Designing a minibinder against a bacterial nucleotidyl transferase domain

How does a small protein grip a surface that mixes greasy side chains, charges and backbone groups looking for hydrogen bonds? Burying the first tends to pay, while burying the others costs energy unless they find partners. That is the problem posed by a helix and a strand on our target, a bacterial polymerase nucleotidyl transferase domain-containing protein.

Target sequence: MIKVQGLEDYCLKDIQTVVLSHIDHLRESFHFEDLDFSIKAIVPFGSRVAGLSSKKSDLDVKIEYTGKAREDDLLNALNDKKTSLKIENIRVDFYPEKHKTVSLES

Starting binder, 71 residues: NDDMYIEIEVKNYPRRREIEVWAYGARSPESRQFALDLGRDLARRTGYTAVVYIDRNGKGFDEVRIEPNDQ

A model of the two together, with the target as the first chain:
């Protein structure tokens, strides 16, 4: 069970629901329609999960996905300065990680 | 079209959670409706009360509260 320092009243599912809702909004509103990605997992990590955070630490959230979108394009889109997500005044930073799929070499 | 900026913040209170949607620079009716639709969608998805704050051209915010069961 993942516990997030500073958000102990939130279970993992609560955090995942908020994050997914936010990303779905970004996809529809901020030119994400051309990015081909399907979210497979939303995983908090970093100092707040390792028990090493300060009160000023952000919450790092890994976004595991499949699809054609490049990680750096998705990184820039998810962390665009025109939008932000906070949970209890803690800023959430997103880190996409592309899953390798079994591919048919074409 | 607008220079709209959206900030979403989840707040935890003793007996409930709220999800705030701050729509800075939402000047057009379309941008304002978008913020309201987002609040409605977030309320439905999370089960939290959504509180949508719509910018009045820098002169404060209009507040709209949306419950998860509202249509």
């Amino acid at each position: 069970m993942i516990k997030v320092q500073g958000l102990e009243d939130y279970c993992l599912k609560d955090i995942q629901t908020v994050v997914l809702s936010h990303i779905d909004h970004l996809r529809e509103s901020f030119h994400f329609e051309d990015l081909d990605f399907s979210i497979k997992a939303i995983v908090p990590f970093g100092s707040r999960v390792a028990g090493l955070s300060s009160k000023k630490s952000d919450l790092d959230v890994k976004i595991e996905y499949t699809g054609k979108a490049r990680e750096d394009d998705l990184l820039n889109a998810l962390n665009d300065k025109k939008t932000s997500l906070k949970i209890e005044n803690i800023r959430v930073d997103f880190y996409p990680e592309k899953h390798k799929t079994v591919s048919l070499e074409s | 079209n607008d220079d709209m900026y959206i900030e979403i913040e989840v707040k935890n209170y003793p007996r409930r959670r709220e999800i705030e949607v701050w729509a800075y620079g939402a000047r057009s009716p379309e941008s304002r409706q978008f913020a309201l639709d987002l609040g409605r969608d977030l309320a439905r998805r999370t089960g939290y009360t959504a509180v949508v704050y719509i910018d009045r051209n820098g002169k404060g915010f209009d507040e709209v509260r949306i419950e998860p069961n509202d249509q």

Every structure and binding change here comes from a computer model judging predicted interfaces, not from measurement. Mutations are always in the binder, and each trial is made on, and compared with, the best design so far, called the current lead.

Trial 1. Problem: What happens on mutating loop methionine 4 and helix leucine 38, both to phenylalanine? Solution: The pair is predicted to be beneficial and gives us the current lead. The starting binder has no reliable placement, but now Phe4 rests on target Phe30 and hydrogen-bonds through its backbone to target Lys82 and Thr83, while Phe38 lies against target Ser21 and His22. Broad rings plausibly cover these patches well, though we cannot divide the credit.

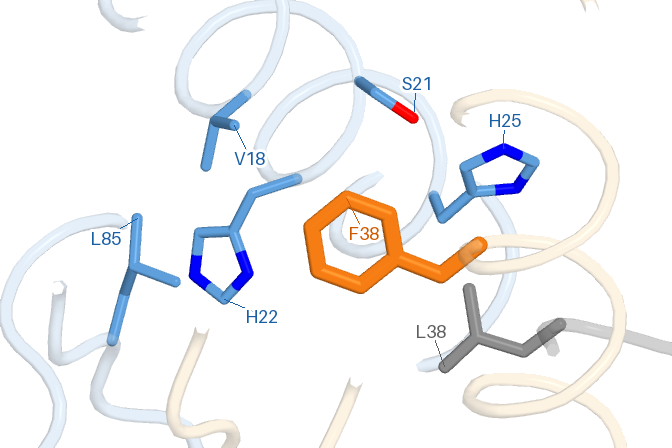
Leucine 38 to phenylalanine, with the old side chain gray, the new one orange, and target residues including Ser21 and His22 blue. These views use one predicted model apiece and draw its polar contacts as dashes; the text goes by what most predictions agree on, which may be fewer bonds.

Trial 2. Problem: What follows from aspartate 37 to asparagine, phenylalanine 38 to methionine and aspartate 41 to leucine in the helix, plus loop tyrosine 48 to valine? Solution: The set is computed to be strongly unfavorable. The model can no longer place the binder convincingly. Gone are Phe38's packing, Asp41's hydrogen bond to target Ser21 and Tyr48's to target Asp14, and any of these losses could matter.

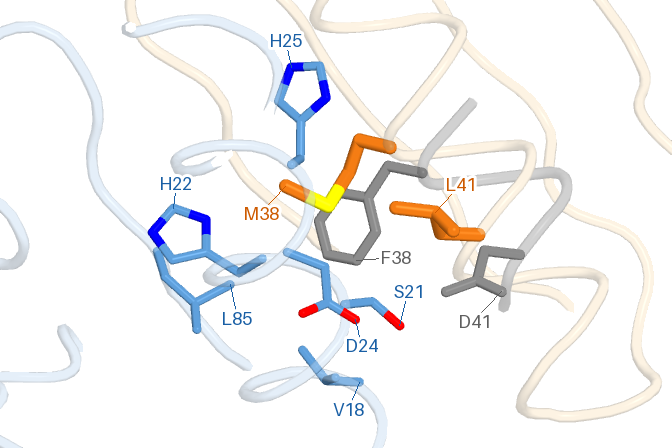
Phenylalanine 38 to methionine and aspartate 41 to leucine, near target Ser21, His22 and Asp24.

Trial 3. Problem: Consider phenylalanine 4 to valine with, in the strands, isoleucine 6 to glycine, glutamate 9 to arginine and isoleucine 19 to phenylalanine: better or worse? Solution: Together they are predicted to be deleterious. The binder shifts, position 4 leaves target Phe30, and position 6 loses its backbone pairing with target Ser84 and Lys86. Arg9 puts positive charge near that same lysine. Phe19's new contact with target Asp14 apparently cannot compensate.

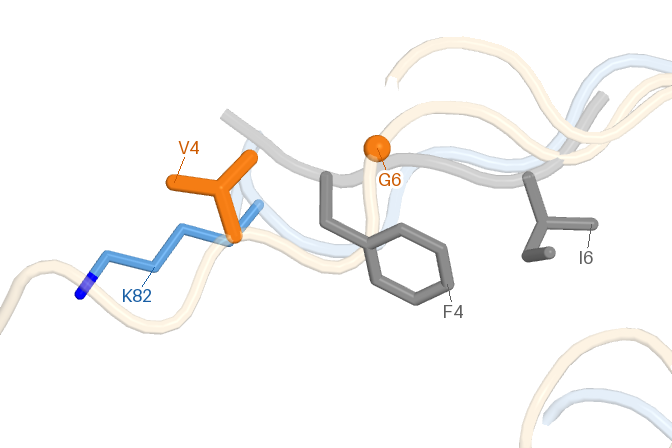
Phenylalanine 4 to valine and isoleucine 6 to glycine near target Lys82, with the old binder laid onto the new pose.

Trial 4. Problem: What does glutamate 7 to proline do in the first strand? Solution: It is computed to be unfavorable. Glu7 leans on target Lys86 and hydrogen-bonds to the backbone of target Asn89, whereas Pro7 only grazes the target as the strand slides. Proline lacks an amide hydrogen and restricts the backbone, which probably suits this strand poorly.

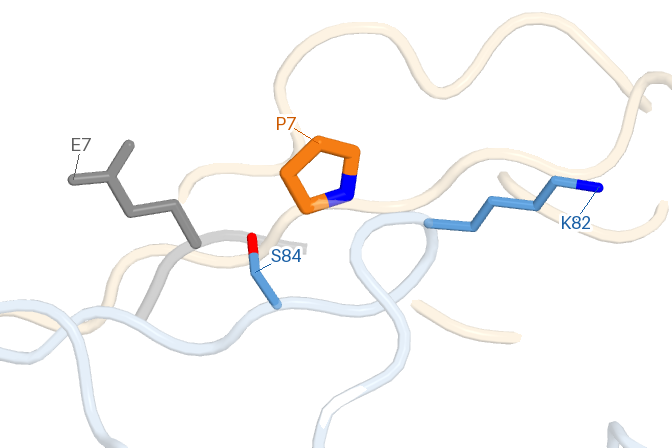
Glutamate 7 to proline near target Lys82 and Ser84, with the old binder overlaid on the new pose.

Trial 5. Problem: How does phenylalanine 34 to asparagine fare in the helix? Solution: The mutation is predicted to be deleterious. Phe34 spreads across target His25, Leu26, Ser29 and Phe30, while Asn34 merely brushes the histidine and serine, and the binder moves. A small polar amide seems a poor cover for this partly greasy patch.

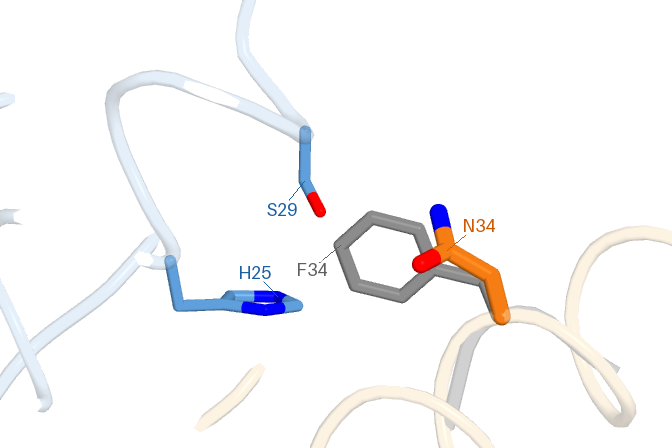
Phenylalanine 34 to asparagine near target His25 and Ser29, with the old binder overlaid on the new pose.

Trial 6. Problem: What if we combine isoleucine 6 to aspartate with phenylalanine 38 to leucine? Solution: The result is computed to be highly unfavorable. No dependable binding arrangement survives. Aspartate, a poor strand former, replaces a greasy side chain lying on target Leu85, and position 38 gives up its ring. Either could be responsible.

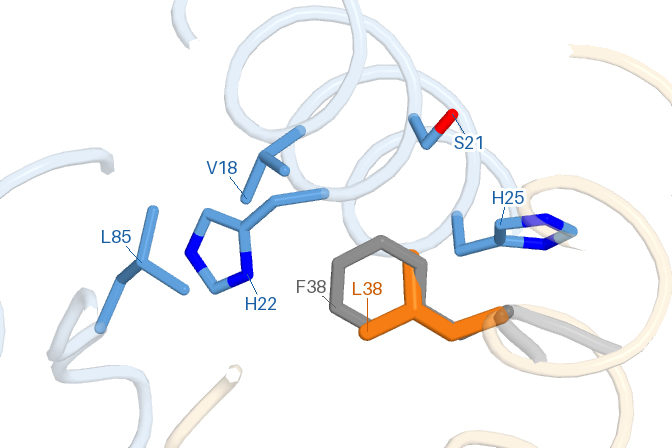
Phenylalanine 38 to leucine, beside target Ser21, His22 and Leu85.

Trial 7. Problem: What comes of loop aspartate 3 to glutamate, strand arginine 17 to methionine, and, in the helix, aspartate 41 to serine and threonine 46 to lysine? Solution: These are predicted to be strongly deleterious. Again the binder's placement becomes uncertain. Methionine cannot reproduce Arg17's salt bridge with target Asp14, and Asp41's hydrogen bond to target Ser21 is disturbed. Positions 3 and 46 start with only faint contacts, but that does not clear them.

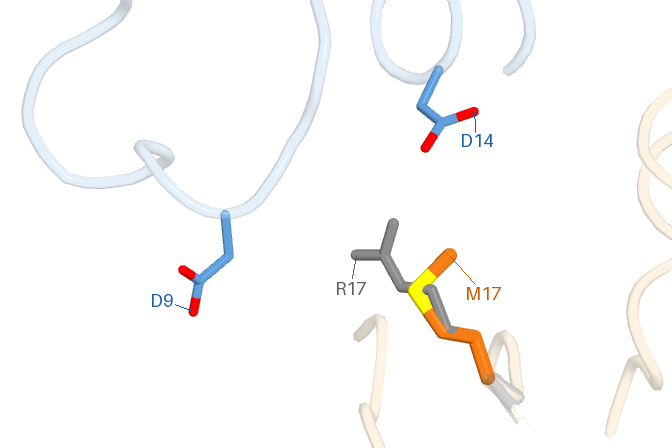
Arginine 17 to methionine near target Asp9 and Asp14, with the variant laid onto the earlier pose.

Trial 8. Problem: What is the effect of asparagine 12 to isoleucine in the first strand? Solution: It is predicted to be strongly beneficial, and this design becomes the current lead. Asn12 hardly reaches target Asp9, but Ile12 nestles against target Tyr10 and Asp14, with a backbone hydrogen bond to the tyrosine. The binder resettles, adding Phe4 contacts with target Ser29 and Thr83. A branched, nonpolar side chain likely both favors the strand and anchors its end.

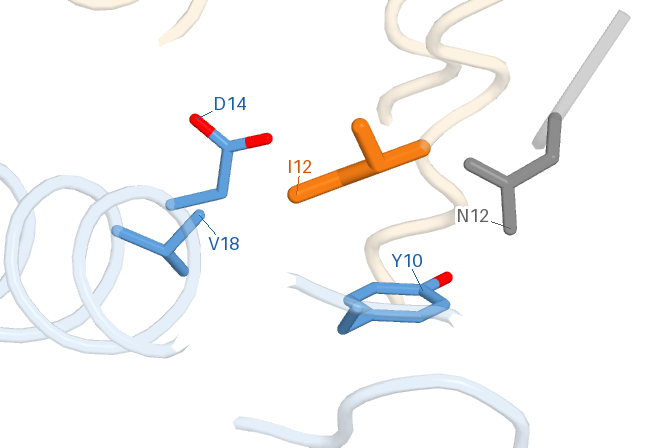
Asparagine 12 to isoleucine near target Tyr10, Asp14 and Val18, with the old binder overlaid on the new pose.

Trial 9. Problem: How do loop glycine 25 to lysine, helix aspartate 37 to asparagine, and, in the third strand, valine 51 to threonine and aspartate 55 to glutamate perform together? Solution: They are computed to be favorable, and all four enter the current lead. Position 37 skims target His25 before and after, and the others make no lasting contact, so the interface does not explain the gain.

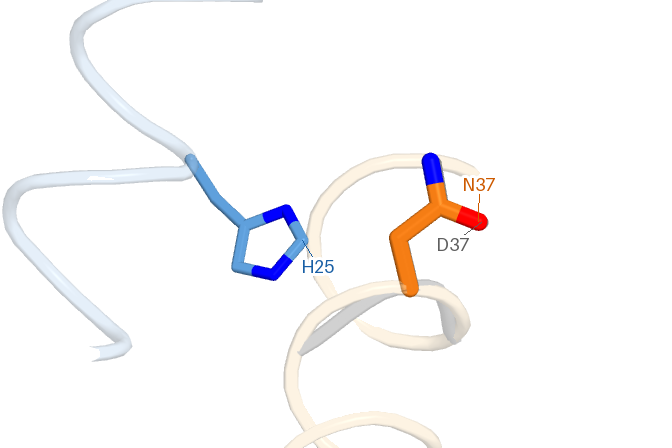
Aspartate 37 to asparagine, next to target His25.

Trial 10. Problem: What about phenylalanine 4 to histidine with phenylalanine 38 to glutamine? Solution: The pair is predicted to be severely deleterious. His4 keeps target Phe30 but loses Ser29 and Thr83, and Gln38 keeps target His22 but loses Ser21. These more polar replacements cover less and probably cost more to strip of water.

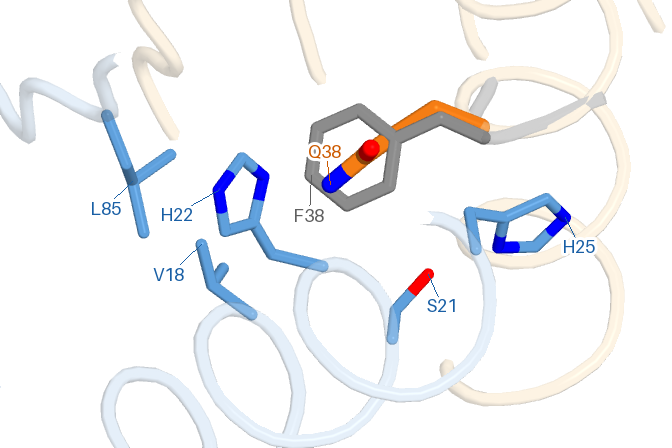
Phenylalanine 38 to glutamine, near target Ser21 and His22.

Trial 11. Problem: Where does isoleucine 8 to tryptophan, in the middle of the first strand, take us? Solution: It is computed to be unfavorable. Backbone pairing with target Ser84 and Lys86 persists, but the side chain trades target Leu85 for His22 and His25. Binder Phe34 loses target His22 and Leu26, suggesting that the bulky indole crowds its neighbor.

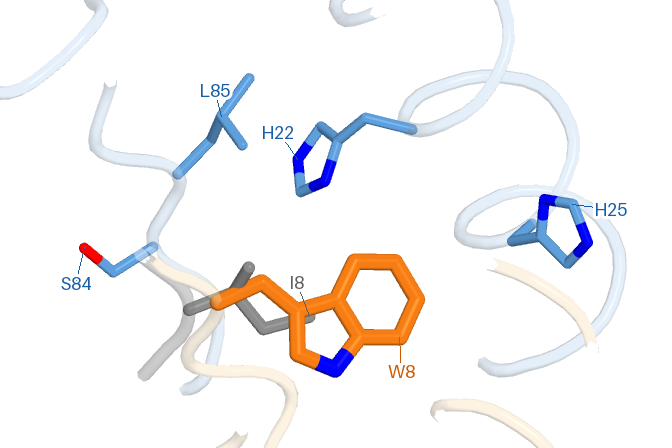
Isoleucine 8 to tryptophan, among target His22, His25, Ser84 and Leu85.

Trial 12. Problem: How does the helix respond to phenylalanine 34 to isoleucine and phenylalanine 38 to valine? Solution: The combination is predicted to be very deleterious. Ile34 retains only target Leu26, and Val38 reaches target His25 instead of Ser21 and His22. Being nonpolar is apparently not enough: these branched side chains are shorter and less comfortable in helices.

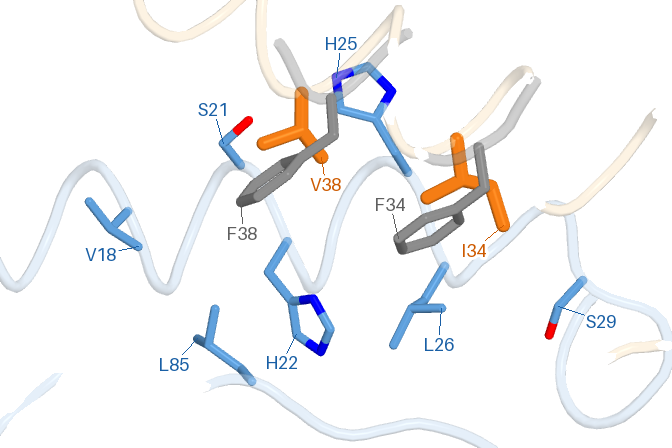
Phenylalanine 34 to isoleucine and phenylalanine 38 to valine, facing target Ser21, His22, His25 and Leu26.

Trial 13. Problem: What results from isoleucine 6 to leucine, isoleucine 12 to leucine, phenylalanine 34 to tyrosine and third-strand alanine 50 to valine? Solution: The set is computed to be strongly unfavorable. Leu6 loses its packing on target Thr83, and Leu12 on target Asp14, although Tyr34 gains hydrogen bonds to target His22. Position 50 stays off the interface. These modest changes do not clearly explain so large a drop.

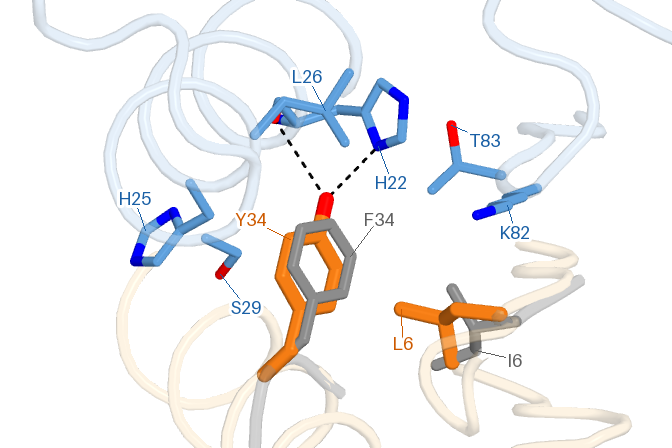
Phenylalanine 34 to tyrosine and isoleucine 6 to leucine, near target His22, Leu26 and Thr83.

Trial 14. Problem: And phenylalanine 4 to proline with phenylalanine 34 to methionine? Solution: They are predicted to be sharply deleterious. Pro4 holds only target Phe30, while Met34 picks up that residue but leaves target His22 and Leu26. A new salt bridge from binder Asp3 to target Lys82 seemingly cannot make up for the missing rings.

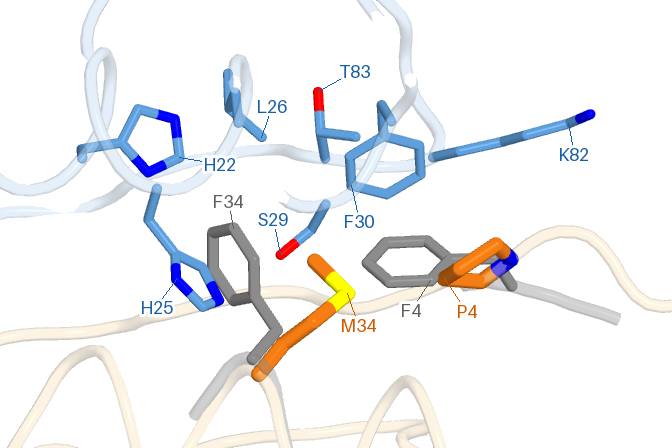
Phenylalanine 34 to methionine and phenylalanine 4 to proline, near target His25, Ser29 and Phe30.

Trial 15. Problem: What do phenylalanine 4 to tyrosine, glutamate 7 to serine, isoleucine 12 to glycine and aspartate 41 to glutamine add up to? Solution: The sum is computed to be highly unfavorable. Tyr4 packs only against target Phe30, Gly12 keeps backbone bonding without side-chain packing, and Gln41 drops the hydrogen bond to target Ser21. Ser7 gains one to target Ser84, but the losses probably dominate.

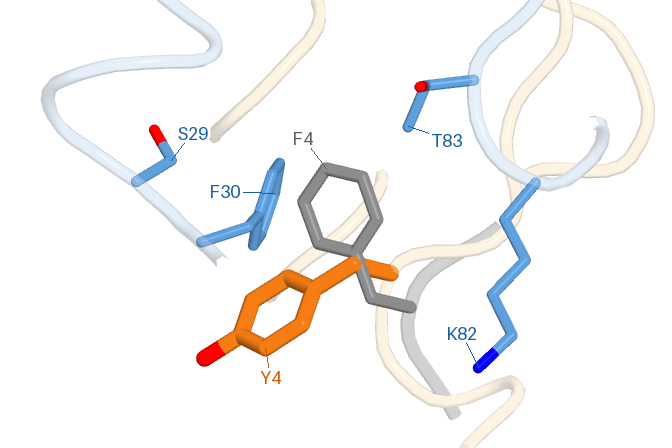
Phenylalanine 4 to tyrosine, near target Ser29, Phe30 and Thr83.

Trial 16. Problem: What does arginine 45 to glutamine do in the helix? Solution: It is predicted to be neutral, so the current lead stands. Arg45 lies along target Thr17, Leu20 and Ser21 and forms a salt bridge with target Asp24, whereas Gln45 keeps only the threonine. The bridge may contribute little because water solvates both charges nearly as well.

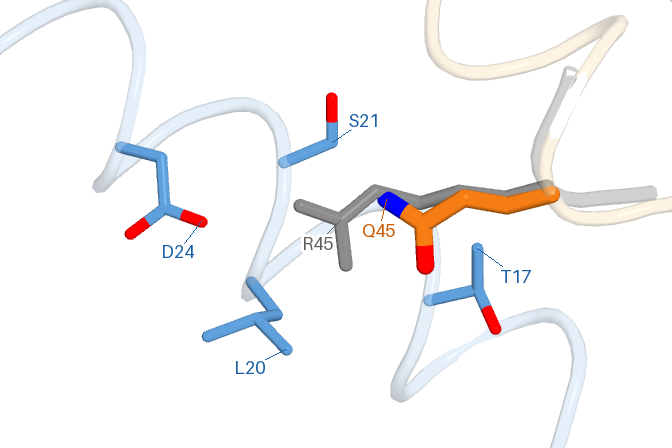
Arginine 45 to glutamine, beside target Thr17, Leu20, Ser21 and Asp24.

Trial 17. Problem: How do isoleucine 12 to valine and helix threonine 46 to valine behave together? Solution: The pair is computed to be very unfavorable. The strand slips along its partner, so Val12 leaves target Tyr10 and Asp14 for Val18 and pairs with target Lys86 and Glu88. Position 46 remains marginal. Isoleucine's extra carbon may help fix the strand's register, though this trial does not isolate it.

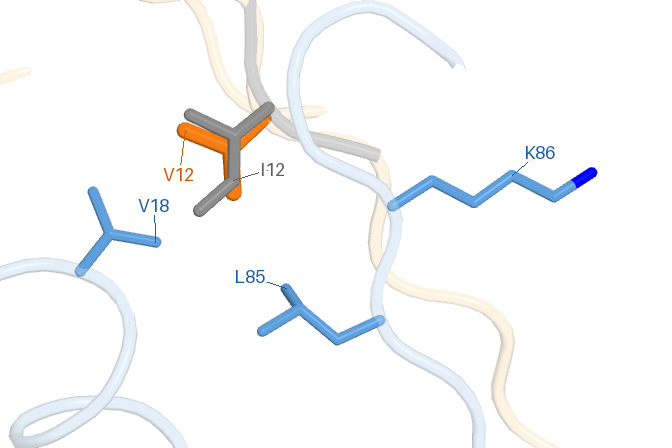
Isoleucine 12 to valine near target Val18, Leu85 and Lys86, with the old binder overlaid on the new pose.

Trial 18. Problem: What should we expect from glutamate 7 to glutamine, strand lysine 11 to phenylalanine, phenylalanine 34 to valine and arginine 45 to lysine? Solution: These are predicted to be strongly deleterious. Gln7 remains peripheral, Phe11 still meets target Glu88, and Lys45 preserves the salt bridge to target Asp24. Val34 keeps only target Ser29, making it the likeliest cause given trial 5.

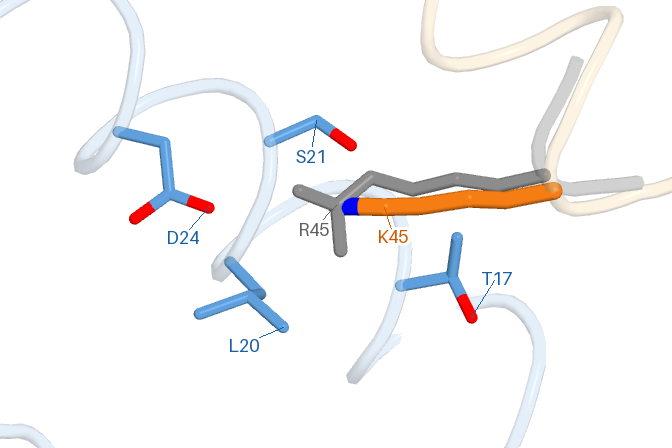
Arginine 45 to lysine, near target Thr17 and Asp24.

Trial 19. Problem: What happens with glutamate 7 to serine and phenylalanine 34 to threonine? Solution: The outcome is computed to be heavily unfavorable. Ser7 hydrogen-bonds to target Ser84 and Thr34 to target Ser29, but the ring's broad packing disappears. Exposed hydrogen bonds are probably a poor exchange for buried surface.

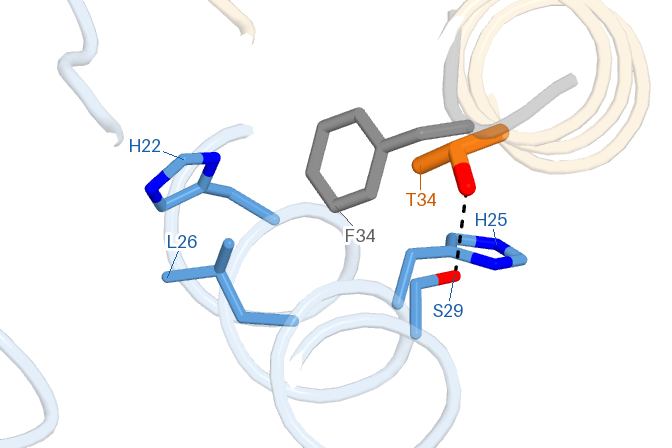
Phenylalanine 34 to threonine, facing target His22, His25, Leu26 and Ser29.

The best design overall comes from trial 9 and carries the mutations of trials 1, 8 and 9. It is predicted to be far better than the start, with a confidently modelled interface.

Final sequence: NDDFYIEIEVKIYPRRREIEVWAYKARSPESRQFALNFGRDLARRTGYTATVYIERNGKGFDEVRIEPNDQ

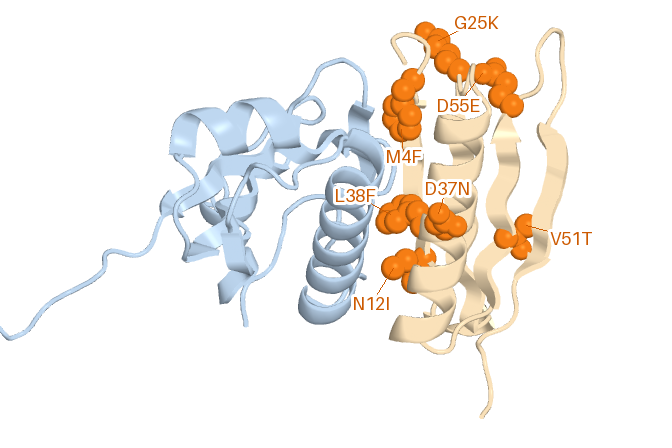
The whole final complex, with the target pale blue, the binder pale orange, and side chains that differ from the start as orange spheres.

So what does this target want? The predictions favor a binder strand whose Ile6, Ile8 and Val10 pair backbone to backbone with the target from Lys82 to Glu88. They favor isoleucine at 12, against target Tyr10 and Asp14, and isoleucine over tryptophan at 8, against target Leu85.

Along the target helix, they favor phenylalanine at binder positions 4, 34 and 38, covering the face from target Ser21 to Phe30. The evidence is firmest for 34, since 4 and 38 never change alone. Binder Leu42 adds packing on target Thr17 and Val18, and Asp41 hydrogen-bonds to target Ser21, though neither is tested singly. Position 45 accepts glutamine without its salt bridge.

The predictions argue against proline or excess bulk within the pairing strand, and against trading the aromatic rings for smaller or more polar side chains, even when the trade brings a new hydrogen bond.